# Antibody Fv design against the PNT domain of human Elf-3

The mostly helical site on the PNT domain of the human ETS-related transcription factor Elf-3 posed a problem of mixed chemistry. Hydrophobic side chains lay beside glutamates and arginines, so a binder had to cover a nonpolar surface while accommodating charges of both signs. All structures and outcomes here were computed rather than measured, with each effect judged by comparing predicted interfaces.

Target sequence: NPQMSLEGTEKASWLGEQPQFWSKTQVLDWISYQVEKNKYDASAIDFSRCDMDGATLCNCALEELRLVFGPLGDQLHAQLRDLTSSS

Starting Fv: VH: EVQLVQSGAEVKKPGSSVKVSCKASGGTSSNRYVSWVRQAPGQGLEWMGGIIPIFGTTNYAQKFQGRVTITADESTSTAYMELSSLRSEDTAVYYCARLEGASGSDSYYSWGQGTLVTVSS VL: NFMLTQPHSVSESPGKTVTISCTRSSGKRFSHYLYWYQQRPGSAPTTVIYREDERPSGVPDRFSGSIDSSSNSASLTISGLKTEDEADYYCQSFDIYKISWVFGGGTKLTVL

This is the structural model for those sequences.
């Protein structure tokens, strides 16, 4: 693996895009990143329910994210708001 | 300001089924989580199940598994709850509770007016 | 699912403050998924607190919610009590593993 690109400068596929424009693959990649970054128990999350694009993800209410992702749902919601409002 | 309007009261015989509707109007959002809750006379609130259309999931309380079916029709902004094999203890007011707003500033539950279902022989 | 326990009834005088508790049974720690509903006699419930401590538009600021993780409990506090606050109050949380709601047993508030 290219070491320099992976350690802290790896460009994730979703970077540079507003969340509402993410593809399904970018959404899944981003959620997987959030699971790993926040050290959540991945076995508590049903990733088959993440088959959605960014527009759909951004339309989720906090309550819906909490039901599906538990405590990670709060993080996802907060990050989406930060990413959306900073543009 | 979503208004939730439920179908009218019903009197049913034991062993039959009832299907209660919950129509959202006046708002711009659709496809939101809808929860179904019932309340027997003099009792507290009891969760029956819910549907999260945006995630394609429907979940039921264990007590009602096998007897309850919850569906949604996005084109009419209407959710449905059907309870089969009715018994006298199913006599209750049935409520829908729906999240308000699409991705809006306030996302909290609005409640329908309730539908009385009376099960008697 | 876990259970949520509320006192059966509470009472207090107009103008005073009342606190209604909601305690999660032993097991997993209270998860910050806490909502409060008010139900007046003969009426549908209405939301008075969502997302632990937020108020819907139109709910007076004398209604407040809080969570105490150390005692595995939540509280609805109503200050400046008015006779119109007489109602049943229900707490509600989520069981994220079963994707289900859990209600408390309800508390009847009497304003004397």
């Amino acid at each position: 693996n290219p070491q320099m690109s992976l350690e802290g400068t790896e460009k994730a596929s979703w970077l540079g895009e507003q969340p509402q424009f993410w593809s399904k693959t970018q959404v899944l990649d981003w959620i997987s990143y959030q699971v790993e970054k926040n050290k959540y128990d991945a076995s508590a999350i049903d990733f088959s329910r993440c088959d959605m694009d960014g527009a759909t993800l951004c339309n989720c209410a906090l309550e819906e994210l909490r039901l599906v992702f538990g405590p990670l749902g709060d993080q996802l919601h907060a990050q989406l708001r930060d990413l959306t409002s900073s543009s | 300001e979503v208004q939730l309007v439920q179908s009218g009261a019903e009197v049913k015989k034991p062993g039959s089924s009832v299907k209660v509707s919950c129509k959202a109007s006046g708002g711009t959002s659709s496809n939101r989580y809808v929860s179904w809750v019932r309340q027997a006379p003099g009792q507290g609130l009891e969760w029956m199940g819910g549907i999260i259309p945006i995630f394609g999931t429907t979940n039921y309380a264990q007590k009602f598994q096998g007897r309850v079916t919850i569906t949604a029709d996005e084109s009419t902004s209407t959710a449905y709850m059907e309870l089969s094999s009715l018994r006298s203890e199913d006599t209750a007011v049935y409520y829908c509770a729906r999240l308000e707003g699409a991705s809006g500033s306030d996302s909290y539950y609005s409640w329908g007016q309730g539908t009385l279902v009376t099960v008697s022989s | 699912n876990f259970m949520l326990t509320q006192p059966h009834s509470v009472s207090e005088s107009p103008g005073k403050t009342v606190t209604i508790s909601c305690t999660r049974s032993s097991g997993k720690r209270f998860s910050h998924y806490l909502y409060w509903y008010q139900q007046r006699p003969g009426s549908a419930p209405t939301t008075v607190i969502y997302r632990e401590d937020e108020r819907p538009s139109g709910v007076p600021d004398r209604f407040s919610g809080s969570i105490d993780s150390s005692s595995n409990s939540a509280s609805l506090t109503i200050s400046g009590l008015k006779t119109e606050d007489e109602a049943d109050y229900y707490c509600q949380s989520f069981d994220i593993y079963k994707i289900s709601w859990v209600f408390g047993g309800g508390t009847k508030l009497t304003v004397l």

Residues were numbered sequentially along each chain, without an antibody numbering scheme. In the starting model, heavy-chain CDR-H2 lay against target M52, C60, V68 and F69. Both antibody chains met target E63 and L67, and the light chain also reached target R66.

Variant 1. Heavy-chain I54->R with light-chain H32->F/I99->K left predicted affinity about the same. In CDR-H2, I54 had rested on target T56 and C60, whereas arginine only grazed T56. In CDR-L3, K99 kept the contact with target L67 and added a hydrogen bond to its backbone, while F32 in CDR-L1 made no lasting contact. The pose shifted and heavy-chain F55 lost some packing, so gains and losses may have cancelled.

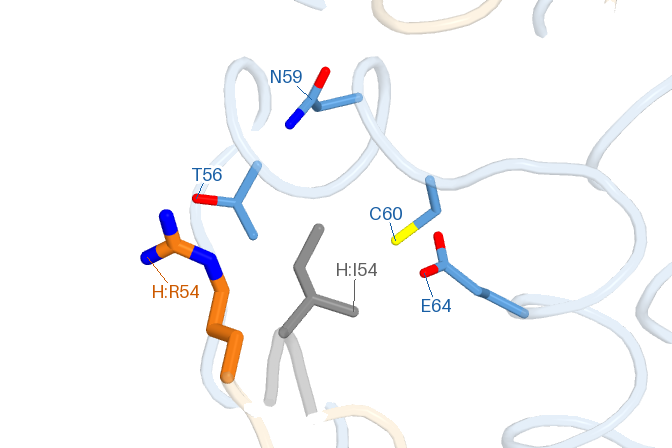
Heavy-chain I54->R near target T56, N59, C60 and E64, with the old side chain gray, the new one orange and target residues blue. Each close-up shows one of several predicted models, with close polar atoms joined by dashes; the text goes by what most predictions agree on, which may be fewer bonds.

Variant 2. With heavy-chain Y109->F, the modelled interface deteriorated slightly relative to the start. This CDR-H3 tyrosine had leaned on target E63, but phenylalanine held no steady contact. The hydroxyl probably helped seat the ring beside the carboxylate.

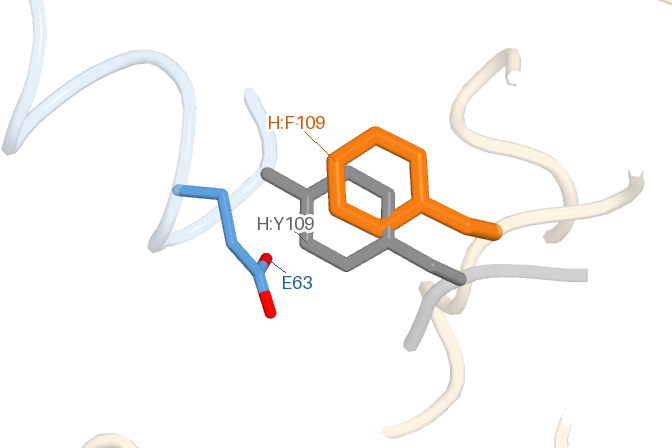
Heavy-chain Y109->F beside target E63.

Variant 3. Heavy-chain F55->L with light-chain Y35->H/R51->M/E52->H lowered predicted affinity. F55 in CDR-H2 had covered target M52, C60, E64, V68 and F69, of which leucine reached only M52. H35 in CDR-L1 preserved the hydrogen bond to target E63, but CDR-L2 lost its salt bridges, from R51 to target E63 and from E52 to target R66. The pose also moved, and the cost could not be assigned to any single change.

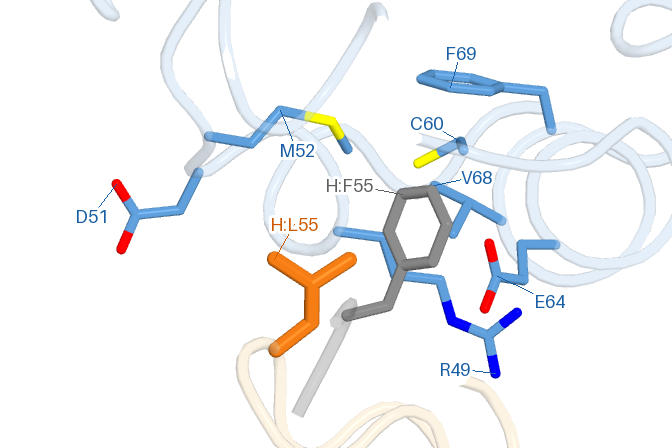
Heavy-chain F55->L among target residues including M52, C60, V68 and F69.

Variant 4. Heavy-chain A102->D made little difference to the modelled interface. The CDR-H3 alanine had only brushed target N59, and aspartate found no stable partner, so the side chain apparently had little to contribute either way.

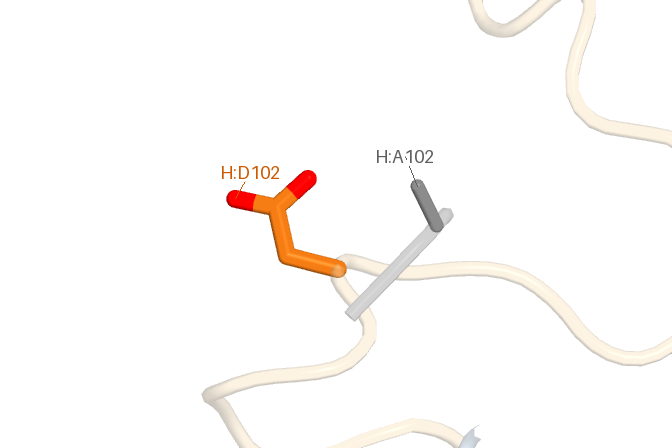
Heavy-chain A102->D, with the old binder overlaid on the new pose and no target residue near enough to draw.

Variant 5. Predicted affinity held level after light-chain Y33->Q. The CDR-L1 tyrosine had lain against target R66, while glutamine merely skimmed R66 and G70. Neighbouring light-chain H32 gained a hydrogen bond to that arginine, which may have compensated for the missing ring.

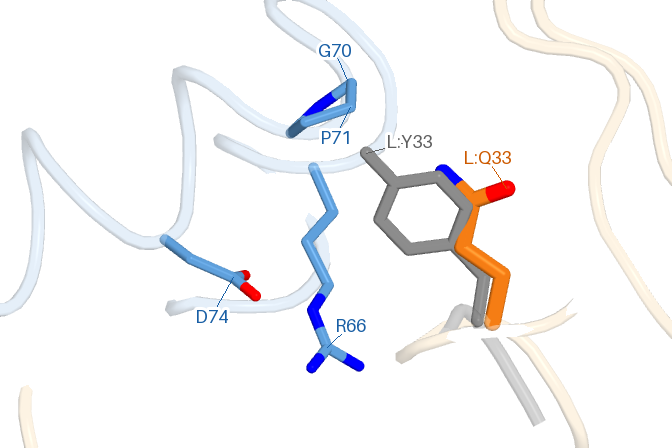
Light-chain Y33->Q with target R66, G70, P71 and D74.

Variant 6. Heavy-chain F55->Q made predicted affinity far lower. Glutamine formed hydrogen bonds with target R49 but gave up all the ring's packing around target M52, V68 and F69. The pose shifted, and heavy-chain I54 came away from target T56 and C60. This suggested that polar bonds at the edge of the hydrophobic patch were a poor substitute for covering it.

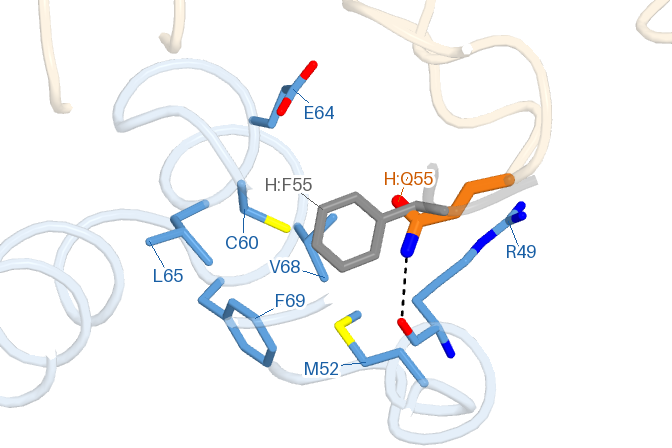
Heavy-chain F55->Q with target residues including R49, M52, V68 and F69.

Variant 7. Under heavy-chain L99->K with light-chain R29->K/Y33->F/I96->F, the modelled interface deteriorated sharply. Previously, L99 in CDR-H3 had touched target E63 and E64, Y33 had met target R66, and I96 in CDR-L3 had covered target G70 and P71. R29 in CDR-L1 had no regular partner. The variant could not be placed reliably on the target, so its contacts offered no explanation.

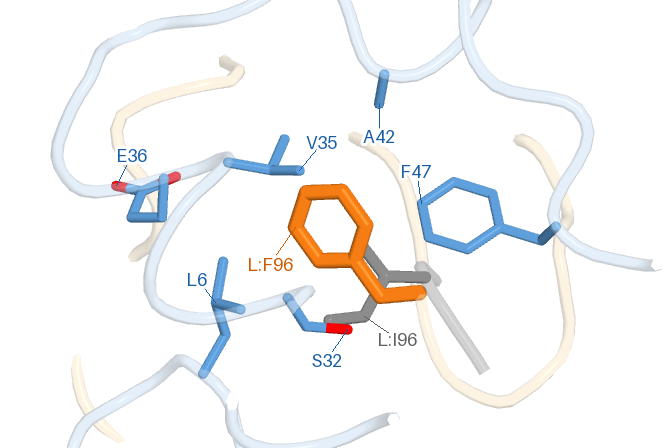
Light-chain I96->F with target L6, S32, V35, E36, A42 and F47, the old binder overlaid on the new pose.

Variant 8. Light-chain K28->R left predicted affinity essentially unchanged. Neither side chain engaged the target from this CDR-L1 position, and the positive charge was conserved. The pose did shift, for reasons the local contacts did not reveal.

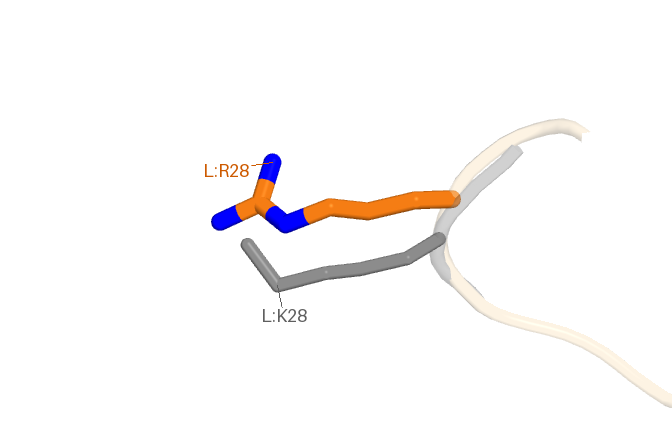
Light-chain K28->R, with the old binder overlaid on the new pose and no target residue within drawing range.

Variant 9. Heavy-chain S107->D gave lower predicted affinity. The CDR-H3 serine had hydrogen-bonded to target E63. Aspartate bonded to the backbone of target L62 and E63, but put a negative charge beside that glutamate, which also lost its salt bridge to light-chain R51. Repulsion probably outweighed the new bonds. The starting Fv remained the best design so far.

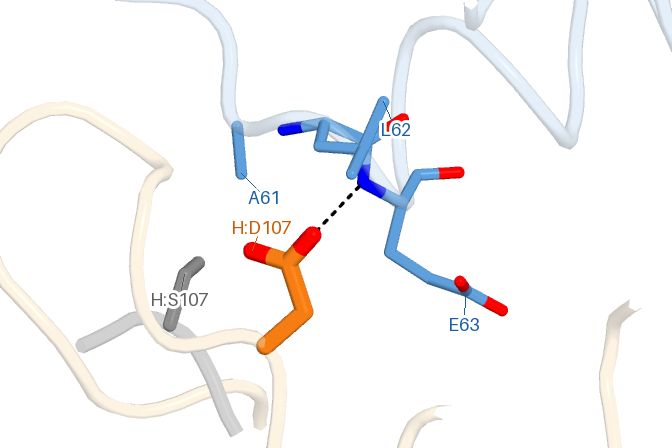
Heavy-chain S107->D beside target A61, L62 and E63.

Variant 10. Heavy-chain I54->R/G104->E with light-chain Y33->E/I99->K improved the modelled interface. In CDR-H3, where glycine had made no steady contact, E104 lay against target H77 and hydrogen-bonded to it. Light-chain E33 replaced ring packing on target R66 with a salt bridge, although it sat near the like charge of target E63. Heavy-chain R54 kept contact with target T56 but not C60, and light-chain K99 again bonded to the backbone of target L67. Those last two changes had brought no net gain in variant 1, which pointed toward the glutamates without isolating either. All four changes were carried forward.

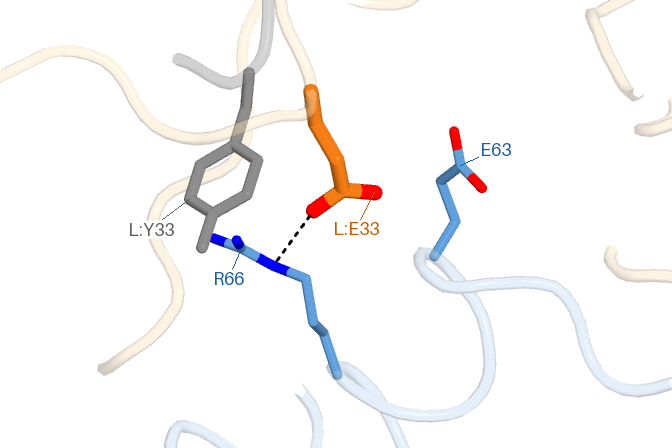
Light-chain Y33->E with target E63 and R66, the old binder overlaid on the new pose.

Variant 11. With light-chain H32->F, predicted affinity was slightly higher than for variant 10. The CDR-L1 histidine had scarcely reached target R66, and phenylalanine had no persistent partner, so the contacts did not account for the gain. The change was kept in the best design so far.

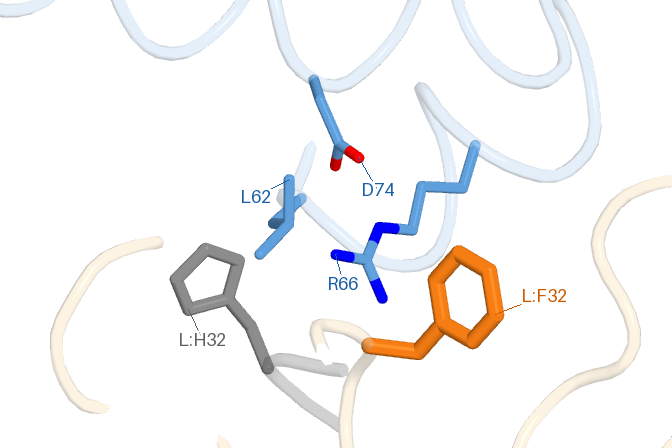
Light-chain H32->F with target L62, R66 and D74.

Variant 12. Adding heavy-chain P53->L and light-chain F94->L/W101->L improved the modelled interface. In CDR-L3, L94 sat against target R66 and L67 as phenylalanine had, and L101 lightly touched target E63 and L67, where tryptophan had made no steady contact. Heavy-chain position 53 stayed off the target, but nearby I52 gained packing on target V68 and R54 a hydrogen bond to target N59. Heavy-chain R32 also formed a salt bridge with target E64. The benefit may therefore have come indirectly, from how the loops settled. The three changes were retained together.

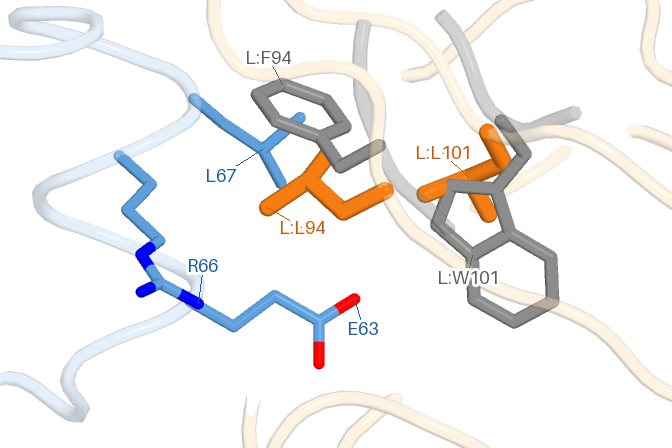
Light-chain F94->L/W101->L with target E63, R66 and L67.

Variant 13. Light-chain Y35->N lowered predicted affinity relative to variant 12 and was not kept. The CDR-L1 tyrosine had donated a hydrogen bond to target E63, whereas asparagine made no lasting contact. Although also a donor, it was probably too short to span the gap, which histidine had still bridged in variant 3.

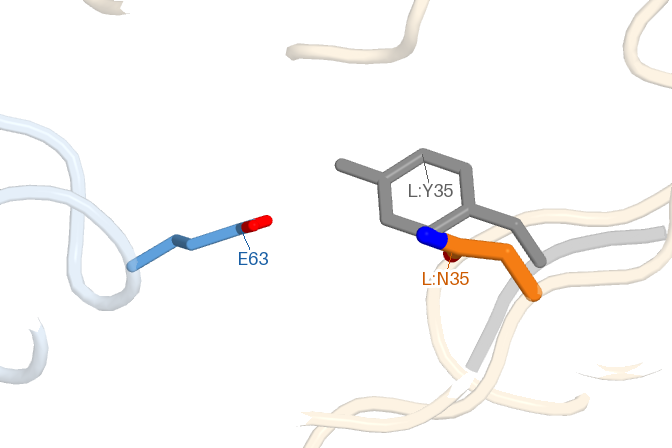
Light-chain Y35->N with target E63.

Variant 14. After heavy-chain E104->L, the modelled interface deteriorated. In the best design so far, this glutamate had a hydrogen bond to target H77 and a salt bridge with target R81. Leucine nestled against target C58, L80 and R81 and bonded to H77 through its own backbone, but could not pair with a charge. Heavy-chain R32 and R54 also lost hydrogen bonds to target N59. Nonpolar packing apparently did not make up for these polar interactions.

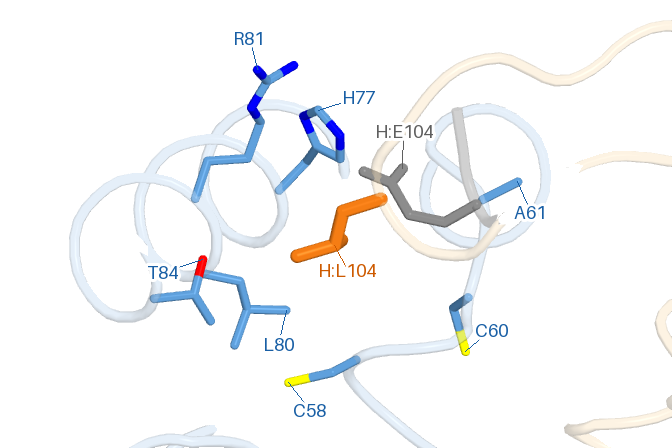
Heavy-chain E104->L among target residues including C58, H77, L80 and R81.

The best design overall was variant 12, with far higher predicted affinity than the start and a confidently modelled interface. It carried heavy-chain P53->L/I54->R/G104->E and light-chain H32->F/Y33->E/F94->L/I99->K/W101->L.

Final Fv: VH: EVQLVQSGAEVKKPGSSVKVSCKASGGTSSNRYVSWVRQAPGQGLEWMGGIILRFGTTNYAQKFQGRVTITADESTSTAYMELSSLRSEDTAVYYCARLEGASESDSYYSWGQGTLVTVSS VL: NFMLTQPHSVSESPGKTVTISCTRSSGKRFSFELYWYQQRPGSAPTTVIYREDERPSGVPDRFSGSIDSSSNSASLTISGLKTEDEADYYCQSLDIYKKSLVFGGGTKLTVL

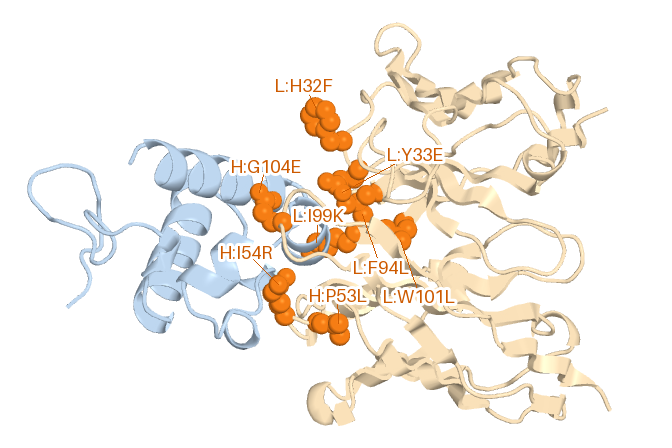
The whole final complex, with the target pale blue, the binder pale orange and side chains that differ from the start as orange spheres.

The predictions favored a large hydrophobic ring at heavy-chain 55, over target M52, C60, V68 and F69, and a glutamate at heavy-chain 104, facing target H77 and R81. Around target E63 they favored neutral hydrogen-bond donors with enough reach, notably light-chain Y35 and, more weakly, heavy-chain Y109. Heavy-chain R32 and R54 paired with target E64 in the final model, while light-chain L94, I96 and K99 lined the stretch from target R66 to P71, though none of these was tested alone. The predictions argued against a polar replacement for heavy-chain F55, an acid at heavy-chain 107, a short side chain at light-chain 35 and a nonpolar replacement for heavy-chain E104.